Side-chain swaps in a nanobody against a Ner winged helix-turn-helix domain

The nanobody covered a mixed surface of helices and loops on its target, a Ner winged helix-turn-helix DNA-binding domain-containing protein from Pseudomonadota. Charged side chains lay there beside aromatic and aliphatic ones. Nothing was tested at the bench, so all structures and effects on binding are model predictions.

Target sequence: MNYEQYPLLNSFSQCDDGSWHAEDIKSAIRKSGITLRGLCERYDLPYGSVSKAISQPLKKGELAITDYLGVPVQLLFPTRWTVDGQRVRPRYADKYTTVAEYLSC

Starting nanobody: QVQLQESGGGLVQSGGSLRLSCAASRNIDDLYEVGWYRQAPGNQRELVASISFTGRIKYVDSVKGRFTISRDIAENTVYLQMNSLNPEDTAVYYCKGTSLGLDGREDYWGKGTQVTVSS

In silico complex, binder last:
Amino acid sequence: MNYEQYPLLNSFSQCDDGSWHAEDIKSAIRKSGITLRGLCERYDLPYGSVSKAISQPLKKGELAITDYLGVPVQLLFPTRWTVDGQRVRPRYADKYTTVAEYLSC
Amino acid sequence: QVQLQESGGGLVQSGGSLRLSCAASRNIDDLYEVGWYRQAPGNQRELVASISFTGRIKYVDSVKGRFTISRDIAENTVYLQMNSLNPEDTAVYYCKGTSLGLDGREDYWGKGTQVTVSS
């Protein structure tokens, strides 16, 4: 997949399910000049929210990371959001088509 | 696409109150920001109040202490409680929502509701 508008993603390693490797996301945040804790402080989130959002579904952390990095939340967390920008609830995941599923077709 | 529809505008006497509602077609909890803007004849559209996904609230100075923005996630609705209205508050009030689309930030606007404050 070529991400001309968001070239940051071209350097990322993608997992089999279409998600991005957690260390690539962490590295992008750090290279932008902020710590994971600093990002929590910037967005008034509990400490650990950014780290948690990278590894598991946490909507506010996902929104904070992507607002800061300037990348669409659906592209950075393609297993958790639809193309139309709806948040996939994990409990009802079979009722949604994620960005990862849409792009894999 | 987020569709927004305002209601609650009308004619009110100076010192009176109105409550504006903005119904959204999708979960407002998924939006980066929601808010209210207003435009009086001959002026640019200006921010009145906004609330971010973290709960941060902003008001324009002229409405602080008189207006209160809130949202009801279960009802998918954003509110603006307007108290102590004066004629300078007369304008068309617009609901705005911001999301992150595949092409970047996308702003969605309602069609507006007229608020007229008589002296």
């Amino acid at each position: 997949m070529n991400y001309e508008q968001y070239p940051l993603l071209n350097s990322f390693s993608q997992c089999d399910d279409g998600s991005w490797h957690a260390e690539d996301i962490k590295s992008a945040i750090r290279k932008s000049g902020i710590t994971l804790r600093g990002l929590c402080e910037r967005y008034d989130l509990p400490y650990g929210s950014v780290s948690k959002a990278i590894s598991q579904p946490l909507k506010k952390g996902e929104l904070a990371i992507t607002d800061y990095l300037g990348v669409p939340v659906q592209l950075l967390f393609p297993t958790r959001w639809t193309v139309d920008g709806q948040r996939v609830r994990p409990r009802y995941a079979d009722k949604y088509t994620t960005v990862a599923e849409y792009l894999s077709c | 696409q987020v569709q927004l529809q305002e209601s609650g505008g009308g004619l009110v006497q100076s010192g009176g109150s109105l409550r504006l509602s903005c119904a959204a077609s999708r979960n407002i909890d998924d939006l980066y920001e929601v808010g209210w803007y207003r435009q009086a004849p001959g002026n640019q559209r200006e921010l009145v109040a906004s609330i971010s996904f973290t709960g941060r609230i902003k008001y324009v100075d002229s409405v602080k202490g008189r207006f209160t923005i809130s949202r009801d996630i279960a009802e998918n609705t954003v509110y603006l409680q307007m108290n102590s209205l004066n004629p300078e508050d007369t304008a068309v009030y617009y609901c705005k929502g911001t999301s992150l689309g595949l092409d970047g930030r996308e702003d969605y606007w309602g069609k507006g509701t007229q608020v007229t404050v008589s002296s």

Residues are numbered sequentially along each chain, not by an antibody scheme. At the start, CDR1 reached the target's Lys59, Asp67, Trp81, Asp84 and Arg87. CDR2 lay over target Tyr43, Asp44, Leu63 and Ala64, and CDR3 met target Tyr6, Asp67, Gln74 and Leu75. Each variant was built on and compared with the reference, meaning the best design up to that point.

1. Y32F and F53N were made together. Binder Tyr32 in CDR1 had rested against target Asp67, and Phe53 in CDR2 against target Tyr43, Leu63 and Ala64. The calculation strongly disfavored the pair. The variant could not be placed reliably, so its contacts were unknown. A small amide probably covered that largely nonpolar patch poorly, though the loss of the tyrosine hydroxyl may also have mattered.

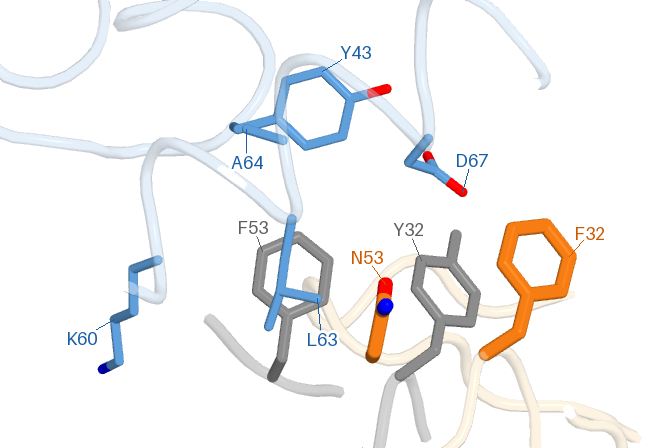
F53N and Y32F near target Tyr43, Leu63, Ala64 and Asp67, with old side chains in gray, new ones in orange and target residues in blue. Throughout, dashed lines are the polar contacts of just the one model drawn; a bond that most other predictions lack is treated as absent in the text.

2. F53R was paired with L100V. Binder Phe53 had covered the Tyr43 patch, and Leu100 in CDR3 had hydrogen-bonded through its backbone to target Gln74. Computed binding went down. Val100 kept that bond, but Arg53 touched only target Leu63, and the binder shifted. Its Thr54 moved onto target Leu63 and Asp67, while its Arg56 lost a salt bridge to target Asp44. A flexible cation seemed a poor substitute for the ring, although neither swap was tested alone.

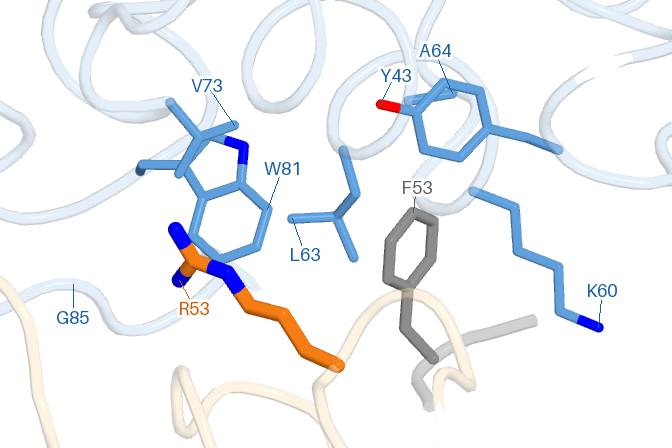
F53R with target Tyr43, Lys60, Leu63 and Ala64.

3. D30F changed a CDR1 aspartate that had formed a salt bridge with target Lys59, lain against Trp81 and Arg87, and hydrogen-bonded to the Arg87 backbone. The variant was predicted to bind worse. No dependable pose emerged. Phenylalanine offers neither a charge nor a side-chain hydrogen bond, which plausibly mattered beside these basic residues.

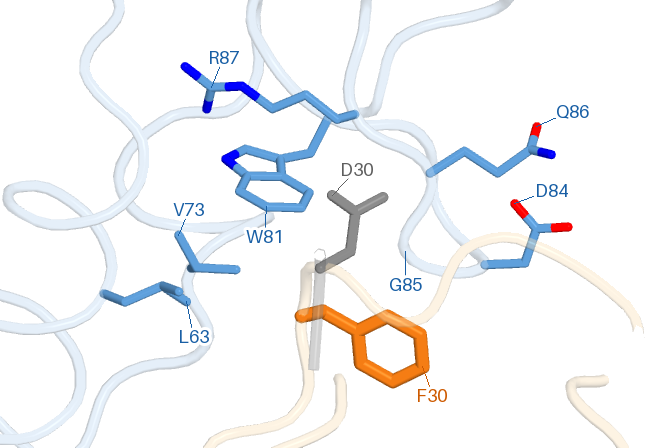
D30F with target Leu63, Trp81 and Arg87.

4. D30S came with L102F. Binder Asp30 had linked target Lys59 and Arg87, while Leu102 in CDR3 had leaned on target Gln74 and Leu75 and made a backbone hydrogen bond to Tyr6. The pair underperformed in silico, and its placement was uncertain. Serine is polar but short and neutral, so the missing charge was again a likely cause. The ring's share could not be separated.

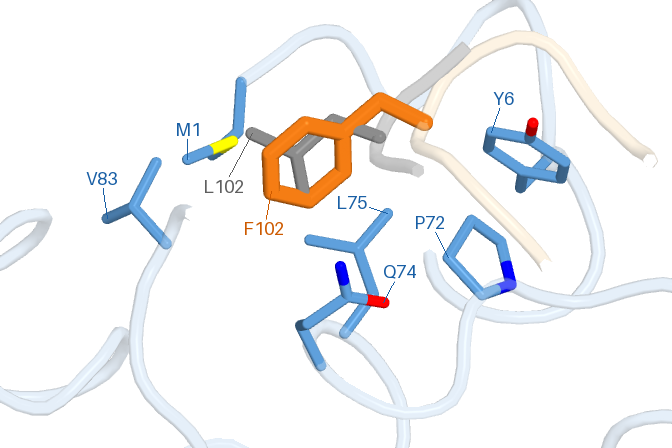
L102F with target Tyr6, Gln74, Leu75 and Val83.

5. R26V and R105F replaced two binder arginines. Arg26 in CDR1 had hydrogen-bonded to the backbone of target Asp84, and Arg105 in CDR3 had formed a salt bridge with target Asp67. The variant was predicted to bind much worse. The model found no convincing arrangement for it. Both swaps put nonpolar groups near acidic residues, and either could have been responsible.

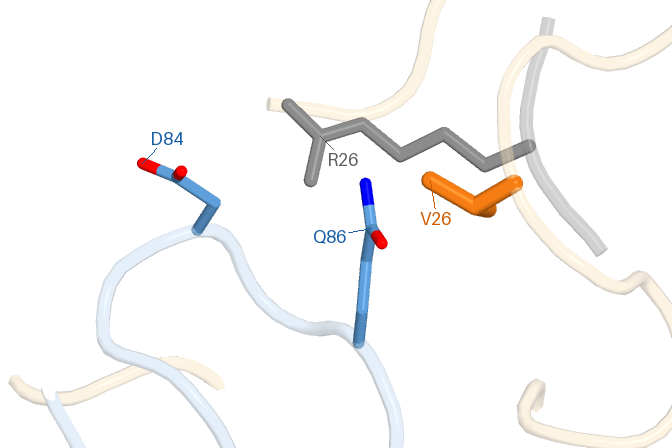
R26V with target Asp84 and Gln86.

6. D30I put a branched aliphatic side chain in place of the binder aspartate that engaged target Lys59, Trp81 and Arg87. The swap was predicted to be harmful. Ile30 nestled against target Val73, Gln74, Trp81 and Gly85, but the salt bridge and the bond to Arg87 were gone, as was binder Arg26's bond to target Asp84. The new packing apparently did not repay those polar losses.

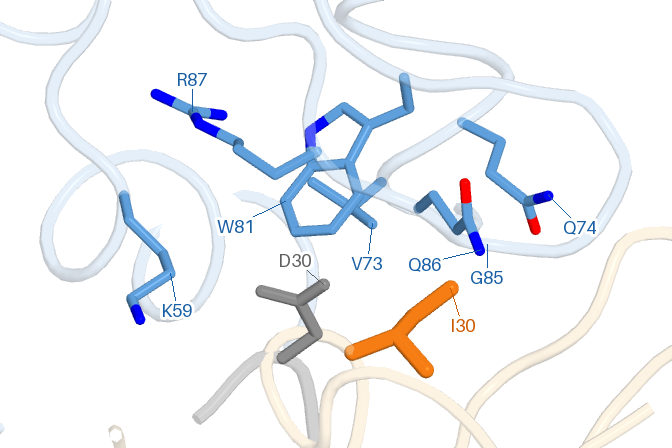
D30I with target Lys59, Val73, Gln74, Trp81 and Arg87.

7. F53L was combined with L102Y. Binder Phe53 had sat on target Tyr43, Leu63 and Ala64, and Leu102 on target Gln74 and Leu75. Computed binding fell sharply, and no trustworthy pose was obtained. Leucine kept position 53 hydrophobic, so that patch may have needed a broad, flat ring, but the tyrosine could equally have been at fault on this evidence.

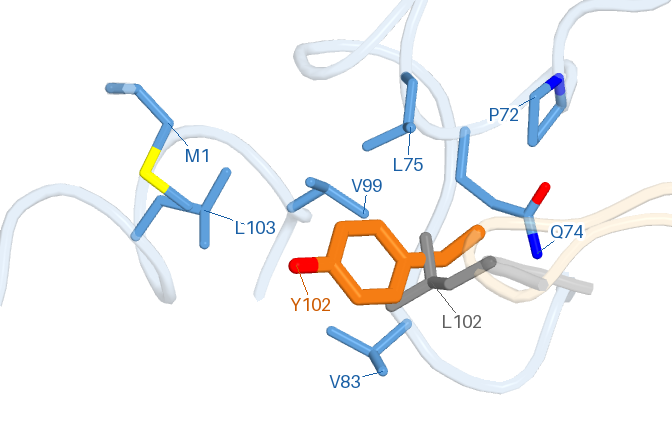
L102Y with target Gln74, Leu75 and Val83, the variant laid onto the earlier design's pose.

8. G104I added a side chain to a CDR3 glycine whose backbone had hydrogen-bonded to target Tyr6. This single swap was heavily disfavored by the calculation. The complex could not be modelled with confidence. Glycine takes little room and allows unusual backbone angles, so isoleucine may have crowded the target or distorted the loop.

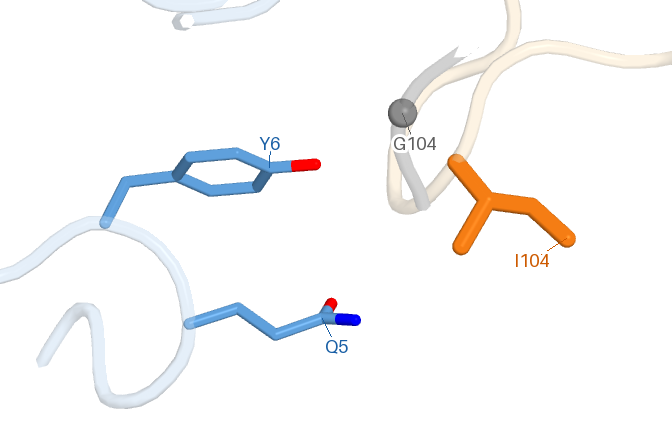
G104I with target Gln5 and Tyr6.

9. L100N exchanged a CDR3 leucine for a polar residue of similar size. The leucine's contact had been a bond from its backbone to target Gln74. The variant was predicted to bind better and became the reference. Asn100 kept the same bond, and binder Leu102 gained a contact with target Val99. These contacts did not clearly explain the gain, though a neutral amide may have suited the partly polar surroundings.

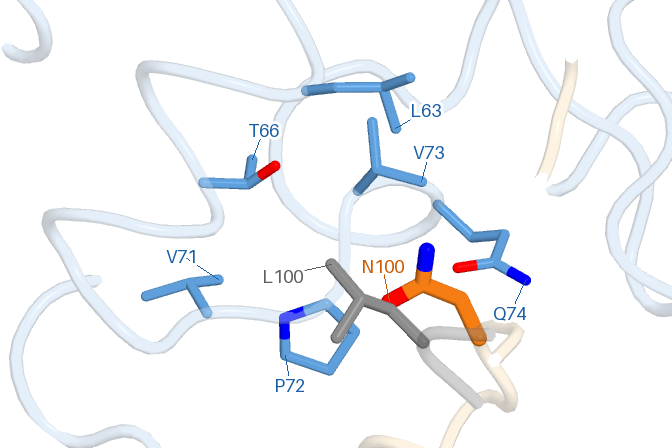
L100N with target Thr66, Pro72, Val73 and Gln74.

10. F53E and N100D introduced two acids. Binder Phe53 had covered target Tyr43, Leu63 and Ala64, and Asn100 had held the backbone bond to target Gln74. The variant underperformed badly in silico and had no well-defined pose. Burying a carboxylate on a nonpolar patch is usually costly, which made Glu53 a suspect without clearing Asp100.

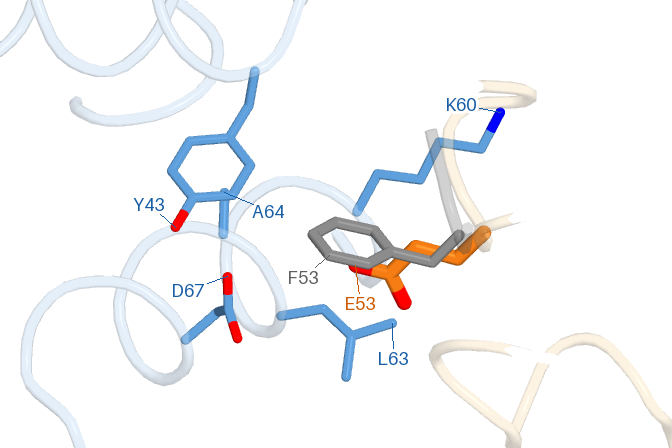
F53E with target Tyr43, Lys60, Leu63 and Ala64, the variant laid onto the earlier design's pose.

11. T54S and S99G each trimmed a small side chain. Binder Thr54 in CDR2 had pressed against target Tyr43, while Ser99 in CDR3 had no lasting contact with the target. The calculation favored the pair, and both swaps were carried forward. Ser54 now hydrogen-bonded to the Tyr43 backbone, and Gly99 still made no stable contact. Losing the methyl may have let the hydroxyl approach, or the glycine may have eased CDR3 into shape.

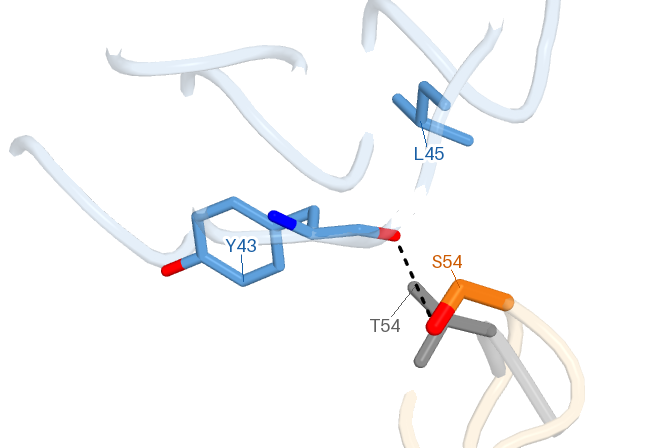
T54S with target Tyr43 and Leu45.

12. R56Q was made with L102Y. In the reference, binder Arg56 in CDR2 had bonded to the backbone of target Arg42 and formed a salt bridge with Asp44, while Leu102 had touched target Gln74, Leu75 and Val83. Computed binding went up, and this variant became the reference. Gln56 kept the Arg42 bond, hydrogen-bonded to Asp44 and lay against both it and Tyr43. Tyr102 rested on target Val83 and Asp84. CDR3 rearranged, giving up its backbone bonds to target Tyr6. Binder Asn100 now bonded to the backbone of target Val73, and Gly101 took over the bond to Gln74. Either swap could have supplied the gain. Tyrosine's acceptability here pointed to F53L as the problem in variant 7, although the backgrounds differed.

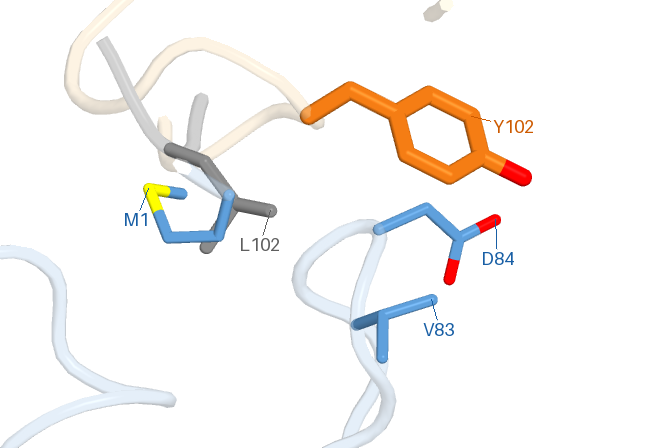
L102Y with target Met1, Val83 and Asp84, the old binder laid onto the new pose.

13. D29S removed a CDR1 charge that had formed a salt bridge with target Lys59. The swap was predicted to be harmless but brought no clear gain, so the reference stood. Ser29 hydrogen-bonded to the same lysine. A neutral partner probably sufficed because binder Asp30 still supplied a negative charge.

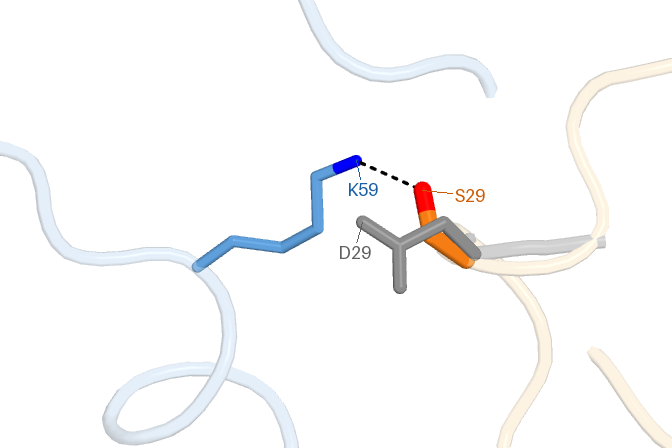
D29S with target Lys59.

14. D29E and D30F changed both binder aspartates that had paired with target Lys59, of which Asp30 had also engaged Trp81 and Arg87. The variant was predicted to bind far worse. Glu29 kept a salt bridge, and Phe30 lay against Lys59, Trp81 and Arg87 without the aspartate's polar bonds. Binder Arg26 lost its bond to the backbone of target Asp84 and its contact with Gln86. Together with variant 3, this suggested that an acid next door could not stand in for Asp30.

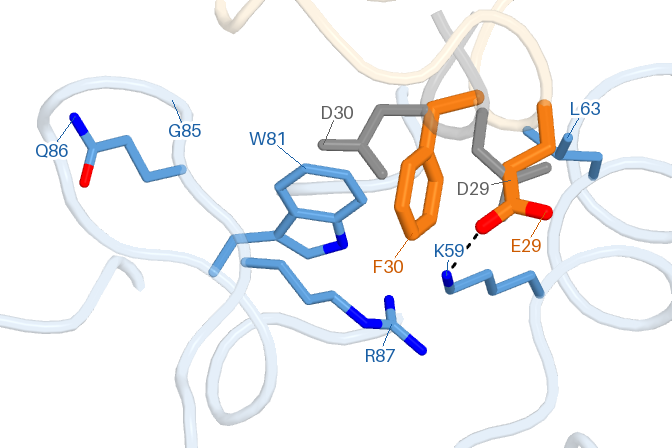
D30F and D29E with target Lys59, Trp81 and Arg87.

15. D30Y was paired with Q56N. Binder Asp30 had engaged target Lys59, Trp81 and Arg87, and Gln56 had spanned target Arg42, Tyr43 and Asp44. Computed binding dropped steeply. Tyr30 kept only the Trp81 contact, Asn56 merely grazed Asp44, and binder Asn100 let go of target Val73. The shorter amide probably lacked reach and the phenol lacked the needed charge, though their shares were unresolved.

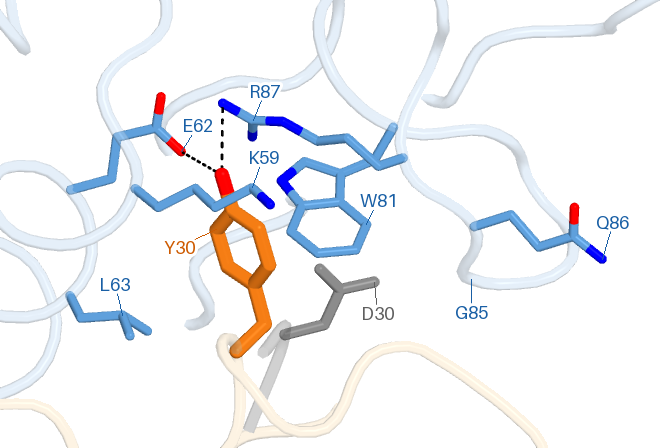
D30Y with target Lys59, Trp81 and Arg87.

16. N27S shortened a CDR1 residue that had only brushed target Lys59. Computed binding was essentially unchanged, and the reference was kept. Ser27 made the same marginal contact, suggesting that this position contributed little.

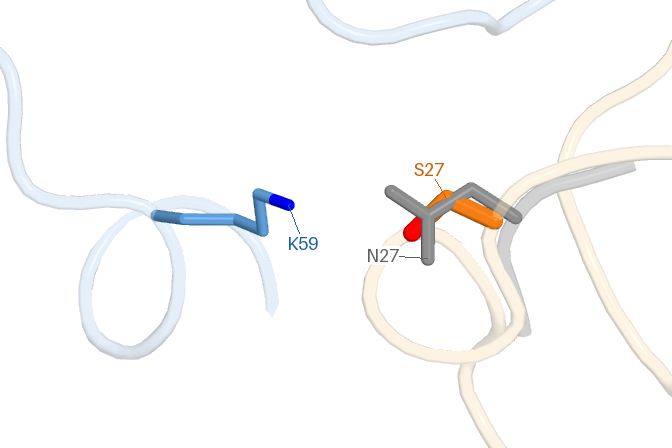
N27S with target Lys59.

The best design was variant 12, carrying T54S, R56Q, S99G, L100N and L102Y. It was predicted to bind far better than the starting nanobody, and its interface was modelled with confidence.

Final nanobody: QVQLQESGGGLVQSGGSLRLSCAASRNIDDLYEVGWYRQAPGNQRELVASISFSGQIKYVDSVKGRFTISRDIAENTVYLQMNSLNPEDTAVYYCKGTGNGYDGREDYWGKGTQVTVSS

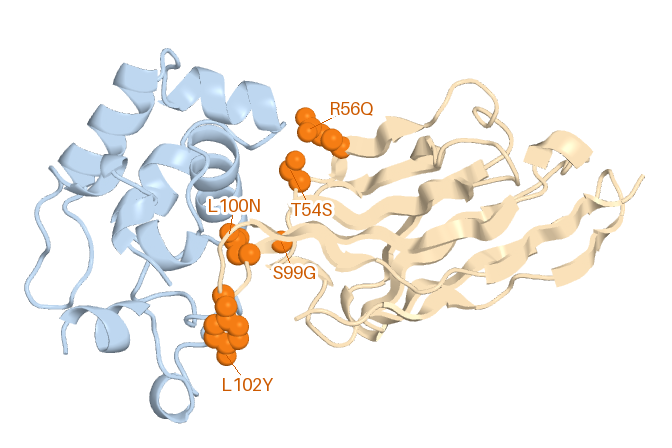
The whole final complex, with the target in pale blue, the binder in pale orange and side chains that differ from the start as orange spheres.

For this target, the predictions favored aspartate at binder position 30, facing target Lys59 and Arg87, and phenylalanine at 53, over target Tyr43, Lys60, Leu63 and Ala64. Every variant that altered either lost ground, although position 53 was never changed alone. Binder Arg26 by target Asp84, and Tyr32 and Arg105 by target Asp67, also appeared worth keeping, on the evidence of paired swaps. Binder positions 27 and 29 tolerated serine.

Elsewhere the predictions favored neutral polar side chains, most directly asparagine at binder position 100, near target Pro72 and Val73. Serine at 54 and glutamine at 56 suited the target's Arg42 to Asp44 stretch, and tyrosine at 102 fitted against target Val83 and Asp84, though these, like Gly99, arrived in pairs. The calculations argued against trading Asp30 for hydrophobic bulk, putting charged or smaller residues at 53, or placing a bulky side chain at Gly104.